Binding the tail and the acidic rim of Urm1 with a three-helix minibinder

The difficulty with this site is that it asks for two kinds of chemistry side by side. One part is greasy: leucines on the target's strands and near its C-terminal tail, which want to be covered by nonpolar side chains. Next to it runs a rim rich in Asp and Glu, which favors positive charge and punishes a bare nonpolar surface. The tail itself also offers exposed backbone and a histidine, so polar groups have to be satisfied there too. A binder has to put the right side chain over each patch without disturbing its neighbors.

The target is ubiquitin-related modifier 1 (Urm1) from leotiomyceta, possibly one domain of it. Urm1 is a ubiquitin-like protein that also serves as a sulfur carrier in tRNA modification. The structures here are models, and the binding outcomes are computed from them, not measured.

Target sequence: MSLTIPITVDFSGGLEMLFSNKRRHSLSIPALFTEEKDGKGEGEGEGEEEDKGKPVTIAFLVDYLCKNFMKDPRSDLFVLDGHIRPGILVLINEADWELEGEETYEIQAGDNILFVSTLHGG

Starting minibinder: QEFEEALLLFESEWKKIEKYSDDEDIKESFAFLFSRFEDIAEEFNNTSDEKEKKKLYEEALELYSQIRKVYIEFLKQQREKEKKNQ

Folding the sequences together gives this model.
Amino acid sequence: MSLTIPITVDFSGGLEMLFSNKRRHSLSIPALFTEEKDGKGEGEGEGEEEDKGKPVTIAFLVDYLCKNFMKDPRSDLFVLDGHIRPGILVLINEADWELEGEETYEIQAGDNILFVSTLHGG
Amino acid sequence: QEFEEALLLFESEWKKIEKYSDDEDIKESFAFLFSRFEDIAEEFNNTSDEKEKKKLYEEALELYSQIRKVYIEFLKQQREKEKKNQ
Repeated sequence: MSLTIPITVDFSGGLEMLFSNKRRHSLSIPALFTEEKDGKGEGEGEGEEEDKGKPVTIAFLVDYLCKNFMKDPRSDLFVLDGHIRPGILVLINEADWELEGEETYEIQAGDNILFVSTLHGG
Repeated sequence: QEFEEALLLFESEWKKIEKYSDDEDIKESFAFLFSRFEDIAEEFNNTSDEKEKKKLYEEALELYSQIRKVYIEFLKQQREKEKKNQ
């Protein structure tokens, strides 16, 4: 079966309203992901049979949350142009994500990830 | 109350900079930008014209970004100090 990792995601500053008014989400997310590309697929020079996927990152998690847990259509209060909207603080185990690699941080089992909106769009 | 969460964040961050930073450029930059952000926030809350509010919000967003960069630099300096104290 696919390997999964347990994490906790918290929302604050009003973001919880986009996610069923629930602050804390205990999730089992995939440990690996494979980007689906519309390209022609096979024939890339990398030995296709060895695609084991990439470790999931904050970028994966953000998209995953929007697609699977966001019950409110106002997604632009959370993501803008495919990225976390300016004014949202992201803490990974209480450390600012900008110290951990931002969207590229590879999520570890047991991670606690907090999203806090500190600027509300007008 | 539009900027209340950001103001609380920056107040908390300033207290950490004031207590732990040895870098006067970081202290001066943060204090200056935070003061400007406070002025913009107050003006936003006292203005009823929608065009002016939009302009003020965009200025606040730019200041927010600059403050974040200064605070992150402070945090990088603190991580470097911790490495040297091991």

In the starting model, the binder's N-terminal loop and helix 1 lie along the target's tail, from Thr118 to His120. Helix 3 crosses from that tail to the acidic rim. There, binder Arg68 pairs with target Asp96 and binder Arg79 with target Glu100, while binder Leu75 covers target Leu99. Each trial below changes the working design, meaning the best one so far.

Trial 1 is p.Tyr64His, in the middle of helix 3. Computed binding goes down, so the working design keeps its tyrosine. Tyr64 packs against the target's Gly87 and Leu119 and hydrogen-bonds to Thr118. The model gives no reliable placement for the histidine, so any reason is tentative: a smaller, more polar ring may cover Leu119 less well in this setting.

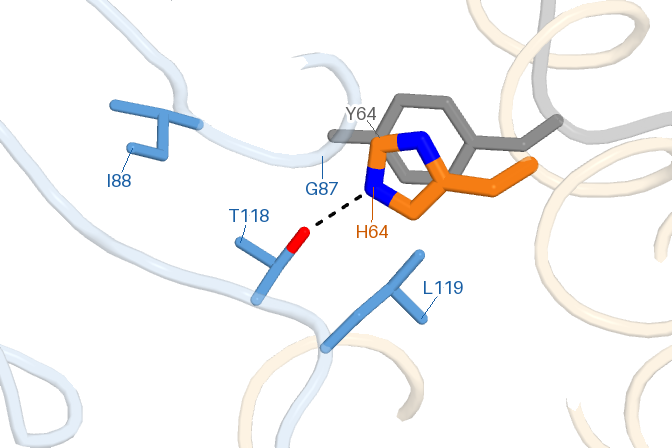
Close-up of p.Tyr64His, with the old side chain in gray, the new one in orange and the target's Gly87, Ile88, Thr118 and Leu119 in blue. Dashes in these pictures mark polar contacts in a single prediction; the text counts only contacts that most of the models share.

Trial 2 combines p.Glu2Leu+p.Arg79Tyr, one mutation in the N-terminal loop and one toward the end of helix 3. The double mutant is expected to be a weaker binder and is dropped. Glu2 had rested on the target's His120. Arg79 had done more, with a salt bridge to Glu100, packing on Leu99 and a side-chain hydrogen bond to that leucine's backbone. Neither new residue is placed with confidence. A neutral tyrosine cannot replace the charge pairing with Glu100, which may be part of the cost, but the two mutations are not separated.

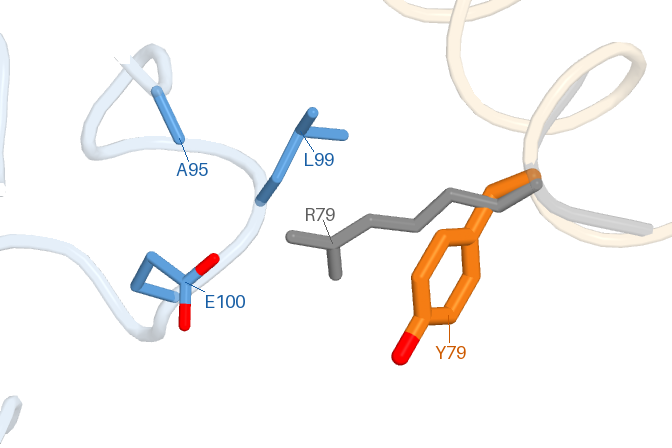
Close-up of p.Arg79Tyr, laid onto the earlier design's pose, with the target's Ala95, Leu99 and Glu100.

Trial 3 is p.Leu9Gln+p.Lys76Ile, on helix 1 and helix 3. It ranks worse, and the working design is unchanged. Leu9 covers the target's Leu89, and Lys76 lies against Leu99. The new side chains have no dependable position in the model. Putting polar glutamine against a leucine is a plausible weakness, though the lysine change could contribute as well.

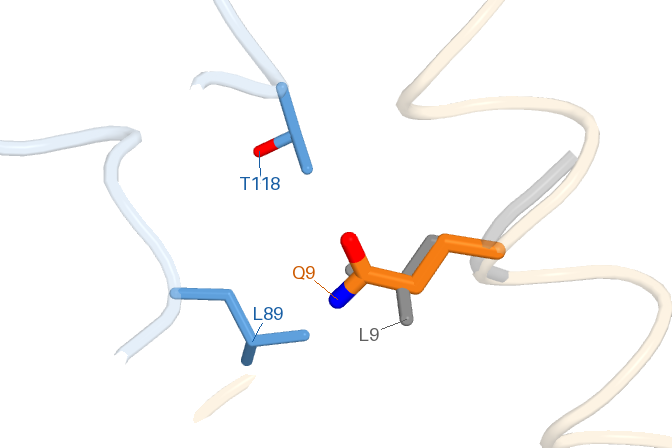
Close-up of p.Leu9Gln, laid onto the earlier design's pose, with the target's Leu89 and Thr118.

Trial 4 makes four changes at once: p.Glu2Asp+p.Phe3Leu+p.Leu75Val+p.Arg79Ser. Predicted binding is reduced, and none of them is kept. Before the change, Glu2 touches the target's His120, Phe3 covers Leu119, Leu75 covers Leu99, and Arg79 holds Leu99 and Glu100. The model is unsure where all four replacements sit. Three of them are smaller than what they replace, and the serine is also uncharged, so lost coverage and lost charge pairing are both reasonable suspects. The trial cannot divide the blame.

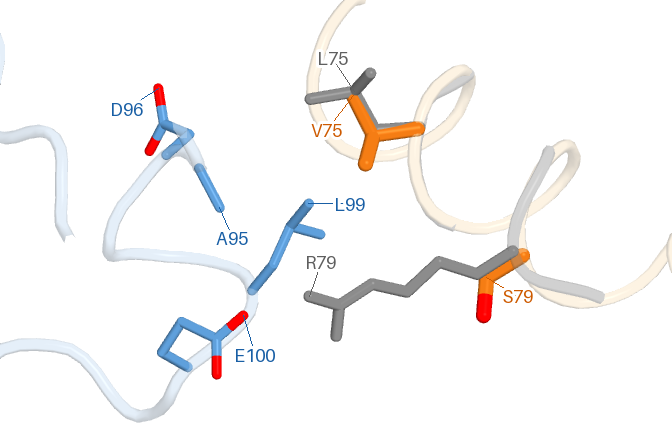
Close-up of p.Arg79Ser and p.Leu75Val, laid onto the earlier design's pose, with the target's Ala95, Asp96, Leu99 and Glu100.

Trial 5 is p.Glu2Trp+p.Arg68Leu. Predicted binding is weaker, and the arginine stays. Arg68, on helix 3, lies over the target's Leu89 while its charge pairs with Asp96; Glu2 sits by His120. No clear pose emerges for either replacement. Leucine could still offer a greasy surface to Leu89 but has no charge for Asp96, which may explain some of the drop, with the tryptophan's share unknown.

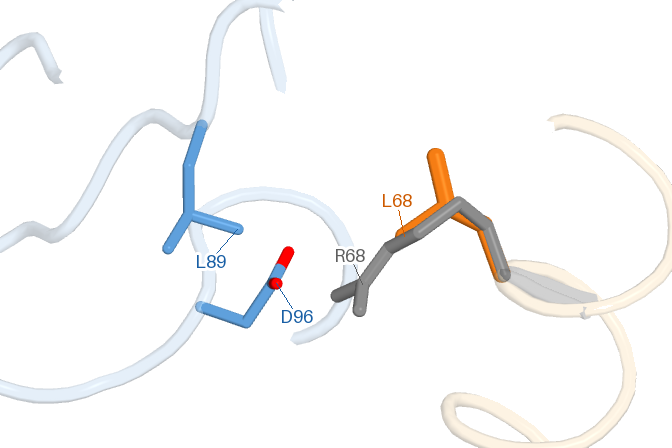
Close-up of p.Arg68Leu, laid onto the earlier design's pose, with the target's Leu89 and Asp96.

Trial 6 is p.Glu5Asp, at the start of helix 1. Computed binding goes up by a large margin, and Asp5 joins the working design. Glu5 had only packed on the target's Thr118. Asp5 keeps that contact and adds packing and a hydrogen bond to His120, while binder Tyr57 lets go of His120. The mutation keeps the negative charge on a shorter side chain, and that shorter reach may suit the polar tail better.

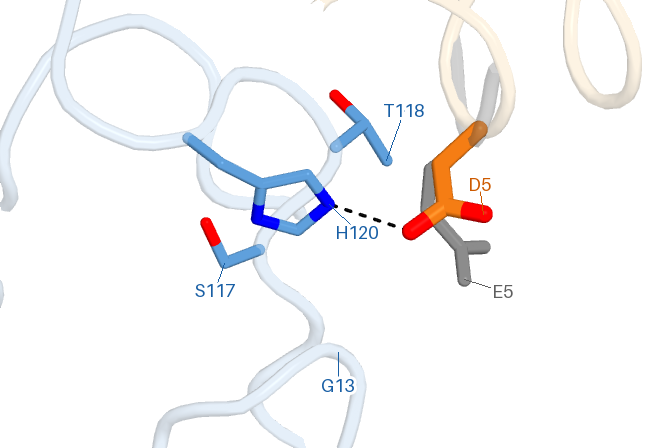
Close-up of p.Glu5Asp with the target's Gly13, Ser117, Thr118 and His120.

Trial 7 is p.Leu75Gln, on helix 3 over the target's Leu99. It is expected to be a much weaker binder, so Leu75 remains. Yet the local contacts look richer: Gln75 still packs on Leu99, and its side chain now hydrogen-bonds to the backbone of Glu94 and Asp96. The losses are at the tail, where Asp5 no longer packs on Thr118 and Ala6 gives up its backbone-to-backbone hydrogen bond with the same residue. Those losses may outweigh the local gain, but the contacts do not show why they occur.

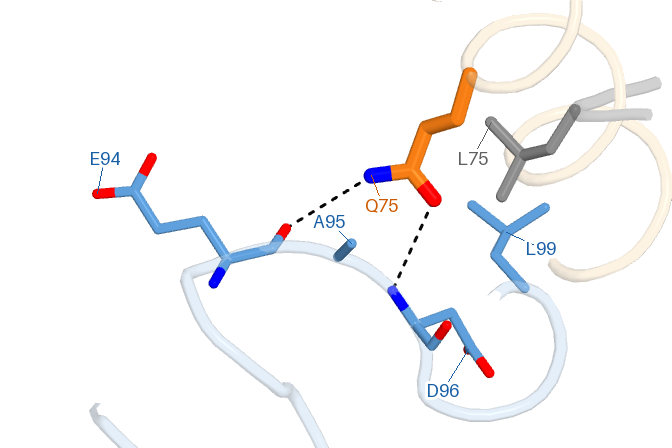
Close-up of p.Leu75Gln with the target's Glu94, Ala95, Asp96 and Leu99.

Trial 8 is p.Ala6Gly, on helix 1 beside the target's Thr118. Predicted binding is improved, and Gly6 is carried forward. Ala6 had packed on Thr118 and bonded to it backbone to backbone. Glycine has no side chain to pack but keeps the backbone bond. Nearby, Glu2 gains a backbone-to-backbone hydrogen bond with His120, and Tyr57 packs on both Leu119 and His120. Removing even a small side chain may let the tail sit more comfortably.

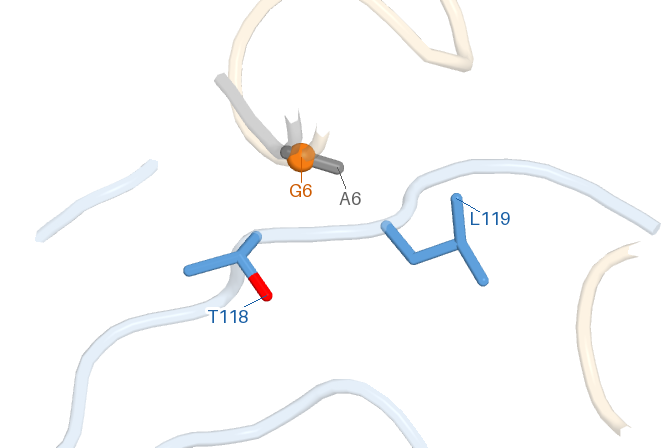
Close-up of p.Ala6Gly with the target's Thr118 and Leu119.

Trial 9 is p.Tyr64His+p.Leu75Gln, both on helix 3. Predicted binding is much stronger, and both mutations enter the working design. His64 keeps the hydrogen bond to the target's Thr118 and packs on Gly87, Leu89 and Thr118, giving up Leu119. Gln75 again bonds to the backbone of Glu94 and Asp96 while touching Leu99. At the tail, the side chain of Glu2 now reaches the backbone of Gly121 in place of its former contacts with His120, and Asp5 trades packing on Thr118 for hydrogen bonds to Ser12 and the backbone of Gly13. Each mutation ranked worse alone, in earlier versions of the design. The extra polar bonding may help here, but the contacts do not fully explain the reversal, and the credit belongs to the pair in this setting.

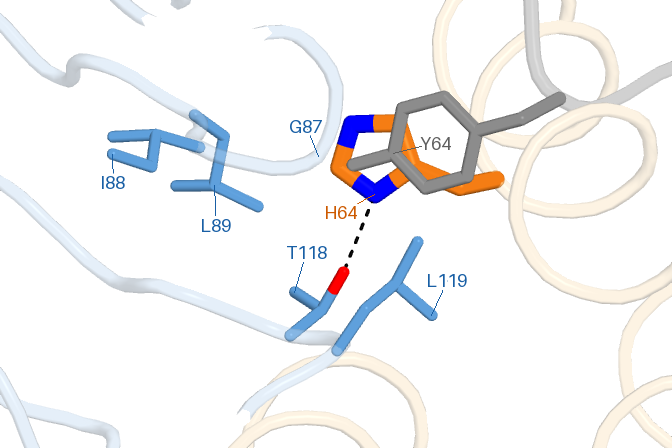
Close-up of p.Tyr64His with the target's Gly87, Ile88, Leu89, Thr118 and Leu119.

Trial 10 is p.Ala60Gly, on helix 3. Computed binding goes down sharply, and Ala60 stays. Position 60 only grazes the target's Leu119 before and after, so little direct contact is at stake. What disappears lies elsewhere: the Glu2 bond to Gly121 and the packing of Leu61 on Pro86. Glycine makes a helix more flexible, which may loosen the surface that carries those neighbors.

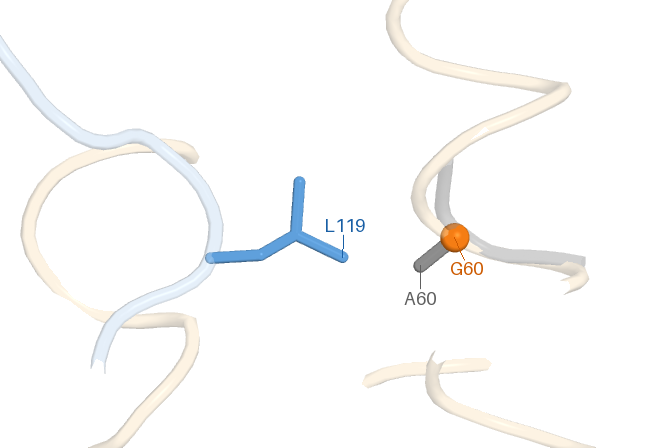
Close-up of p.Ala60Gly with the target's Leu119.

Trial 11 is p.Tyr57Ile+p.Arg79Val, on helix 3. The pair ranks far worse and is not kept. Tyr57 had packed on the target's Leu119, which isoleucine merely brushes. Arg79 had covered Leu99 and paired with Glu100, and valine holds no stable contact with the target. Losing a positive charge opposite Glu100 is a likely cost, though the share of each mutation is unknown.

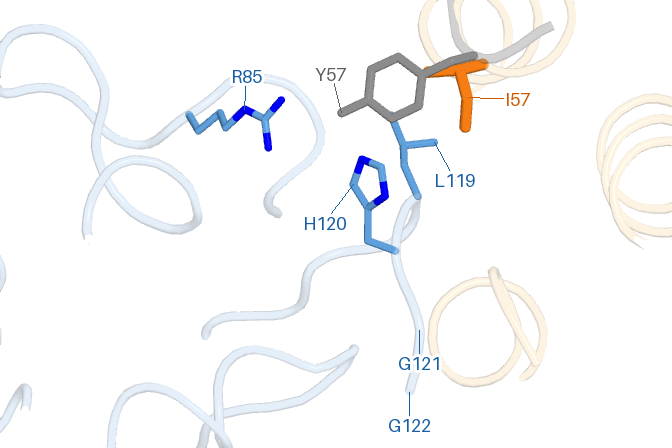
Close-up of p.Tyr57Ile with the target's Arg85, Leu119, His120, Gly121 and Gly122.

Trial 12 is p.Thr47Ser, in a loop away from the interface. Predicted binding is essentially unchanged, and the threonine is retained. Neither residue holds the target, and both are small and carry a hydroxyl, so a neutral result is unsurprising. The model does lose the Glu2 bond to Gly121, with no clear penalty.

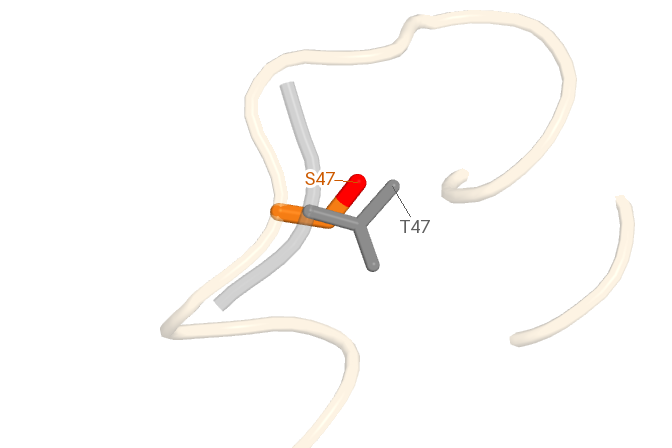
Close-up of p.Thr47Ser, with no target residue close enough to be drawn.

Trial 13 is p.Glu2Phe, in the N-terminal loop. It is expected to be a far weaker binder, and Glu2 stays. The glutamate's side chain bonds to the backbone of the target's Gly121; phenylalanine instead packs on His120. Swapping a polar contact for an aromatic one might matter, but the same bond vanished in the previous trial at no cost, so the contacts leave this large drop unexplained.

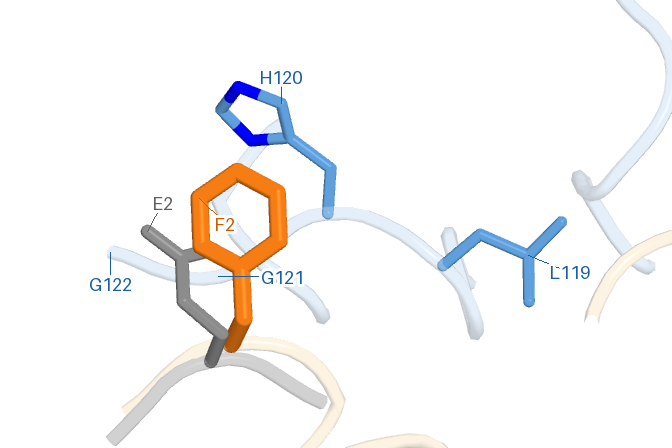
Close-up of p.Glu2Phe with the target's Leu119, His120, Gly121 and Gly122.

Trial 14 is p.Tyr57Leu+p.His64Trp, on helix 3. Predicted binding is much weaker, and neither is adopted. Leu57 still packs on the target's Leu119. Trp64 stays on Thr118, now bonding to its backbone, but leaves Gly87 and Leu89. Binder Arg68 gains a salt bridge with Glu98 and Tyr71 a bond to the backbone of Glu94, yet Leu9 loses Leu89 and Phe10 loses Thr118. The bulk of tryptophan may be pushing these neighbors away, although the trial does not isolate it.

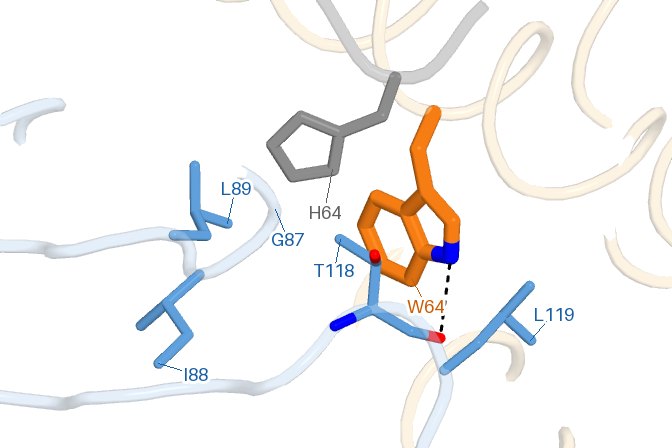
Close-up of p.His64Trp with the target's Gly87, Ile88, Leu89, Thr118 and Leu119.

Trial 15 is p.Leu61Tyr, on helix 3. Computed binding falls a long way, so Leu61 remains. Leucine packs on the target's Pro86 and Leu119; tyrosine keeps only Leu119. His64 picks up Leu119, but Leu9 loses Leu89 and Asp5 its bond to Ser12. A larger, more polar side chain seems a poor fit for this greasy spot.

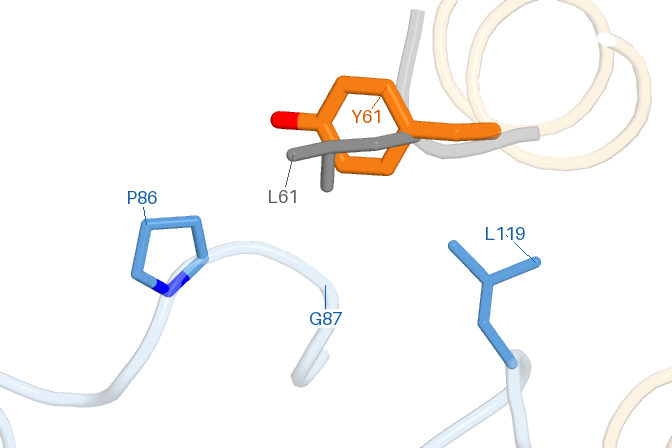
Close-up of p.Leu61Tyr with the target's Pro86, Gly87 and Leu119.

Trial 16 is p.Glu2Phe+p.Leu9Ile+p.Glu13Phe+p.Tyr57Met. The combination ranks better, and all four are carried forward. Phe2 packs on the target's His120 in place of the glutamate's bond to Gly121. Ile9 covers Leu89 as leucine did, and Met57 still covers Leu119. Glu13, on helix 1, had no stable contact, whereas Phe13 packs on Leu89 and Leu91. Arg68 also packs on Asp96 and gains a salt bridge with Glu98, while Asp5 swaps its bond to Ser12 for packing. The added nonpolar cover over the two leucines is a plausible benefit, but no single mutation can claim the result.

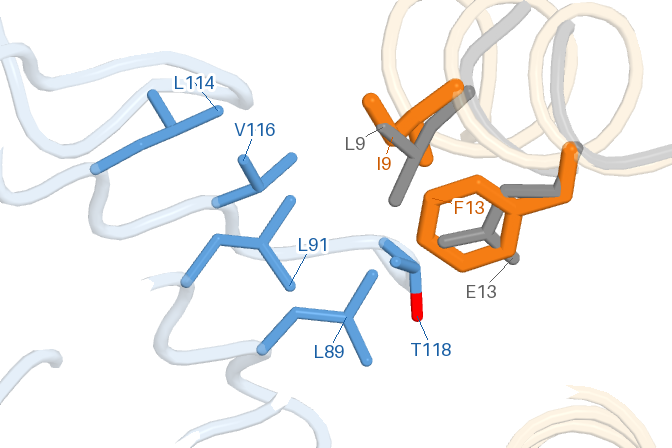
Close-up of p.Leu9Ile and p.Glu13Phe with the target's Leu89, Leu91, Leu114, Val116 and Thr118.

This last version is the best overall, and it is predicted to bind far more strongly than the starting design.

Final minibinder: QFFEDGLLIFESFWKKIEKYSDDEDIKESFAFLFSRFEDIAEEFNNTSDEKEKKKLMEEALELHSQIRKVYIEFQKQQREKEKKNQ

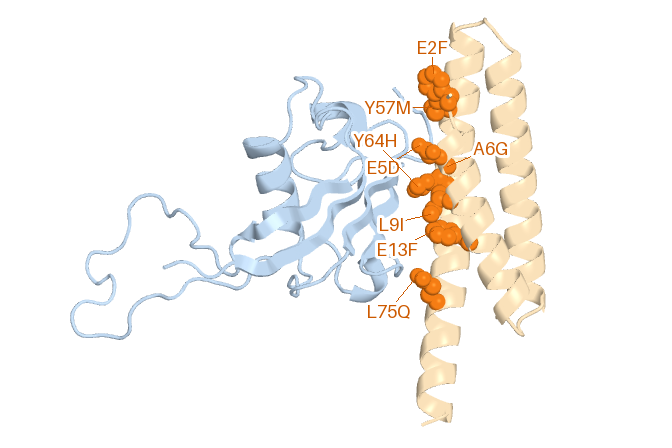
The whole final complex, with the target in pale blue, the binder in pale orange and the side chains that differ from the start as orange spheres.

What does this target want from a binder, as far as the predictions go? Over its leucines, they favor nonpolar side chains: Ile9 and Phe13 on Leu89, with Phe13 also on Leu91, and Phe3, Phe37, Met57 and Leu61 around Leu119. Position 61 gives the clearest warning, since tyrosine alone costs a great deal there. At position 9, leucine and isoleucine both serve, while glutamine appears only in a losing pair.

Along the acidic rim, the predictions favor positive charge. In the final model Lys16 pairs with Glu94, Arg68 with Asp96, Glu98 and Glu102, and Arg79 with Glu100. Every trial that removes Arg68 or Arg79 ranks worse, though always alongside other mutations, so keeping them is sensible rather than proven.

Near the tail, a short acid at position 5 is the best-supported choice, because p.Glu5Asp was tested alone; in the final model it also pairs with the target's Arg23. Glycine is favored at position 6 but strongly disfavored at position 60, so small is not good everywhere. His64 and Gln75 are best treated as a pair, and Phe2 as dependent on its companions, since each of these ranked worse when tried alone in an earlier version. The thing to avoid is judging a mutation by its own new contacts: several losing trials gained some locally while neighboring residues lost theirs.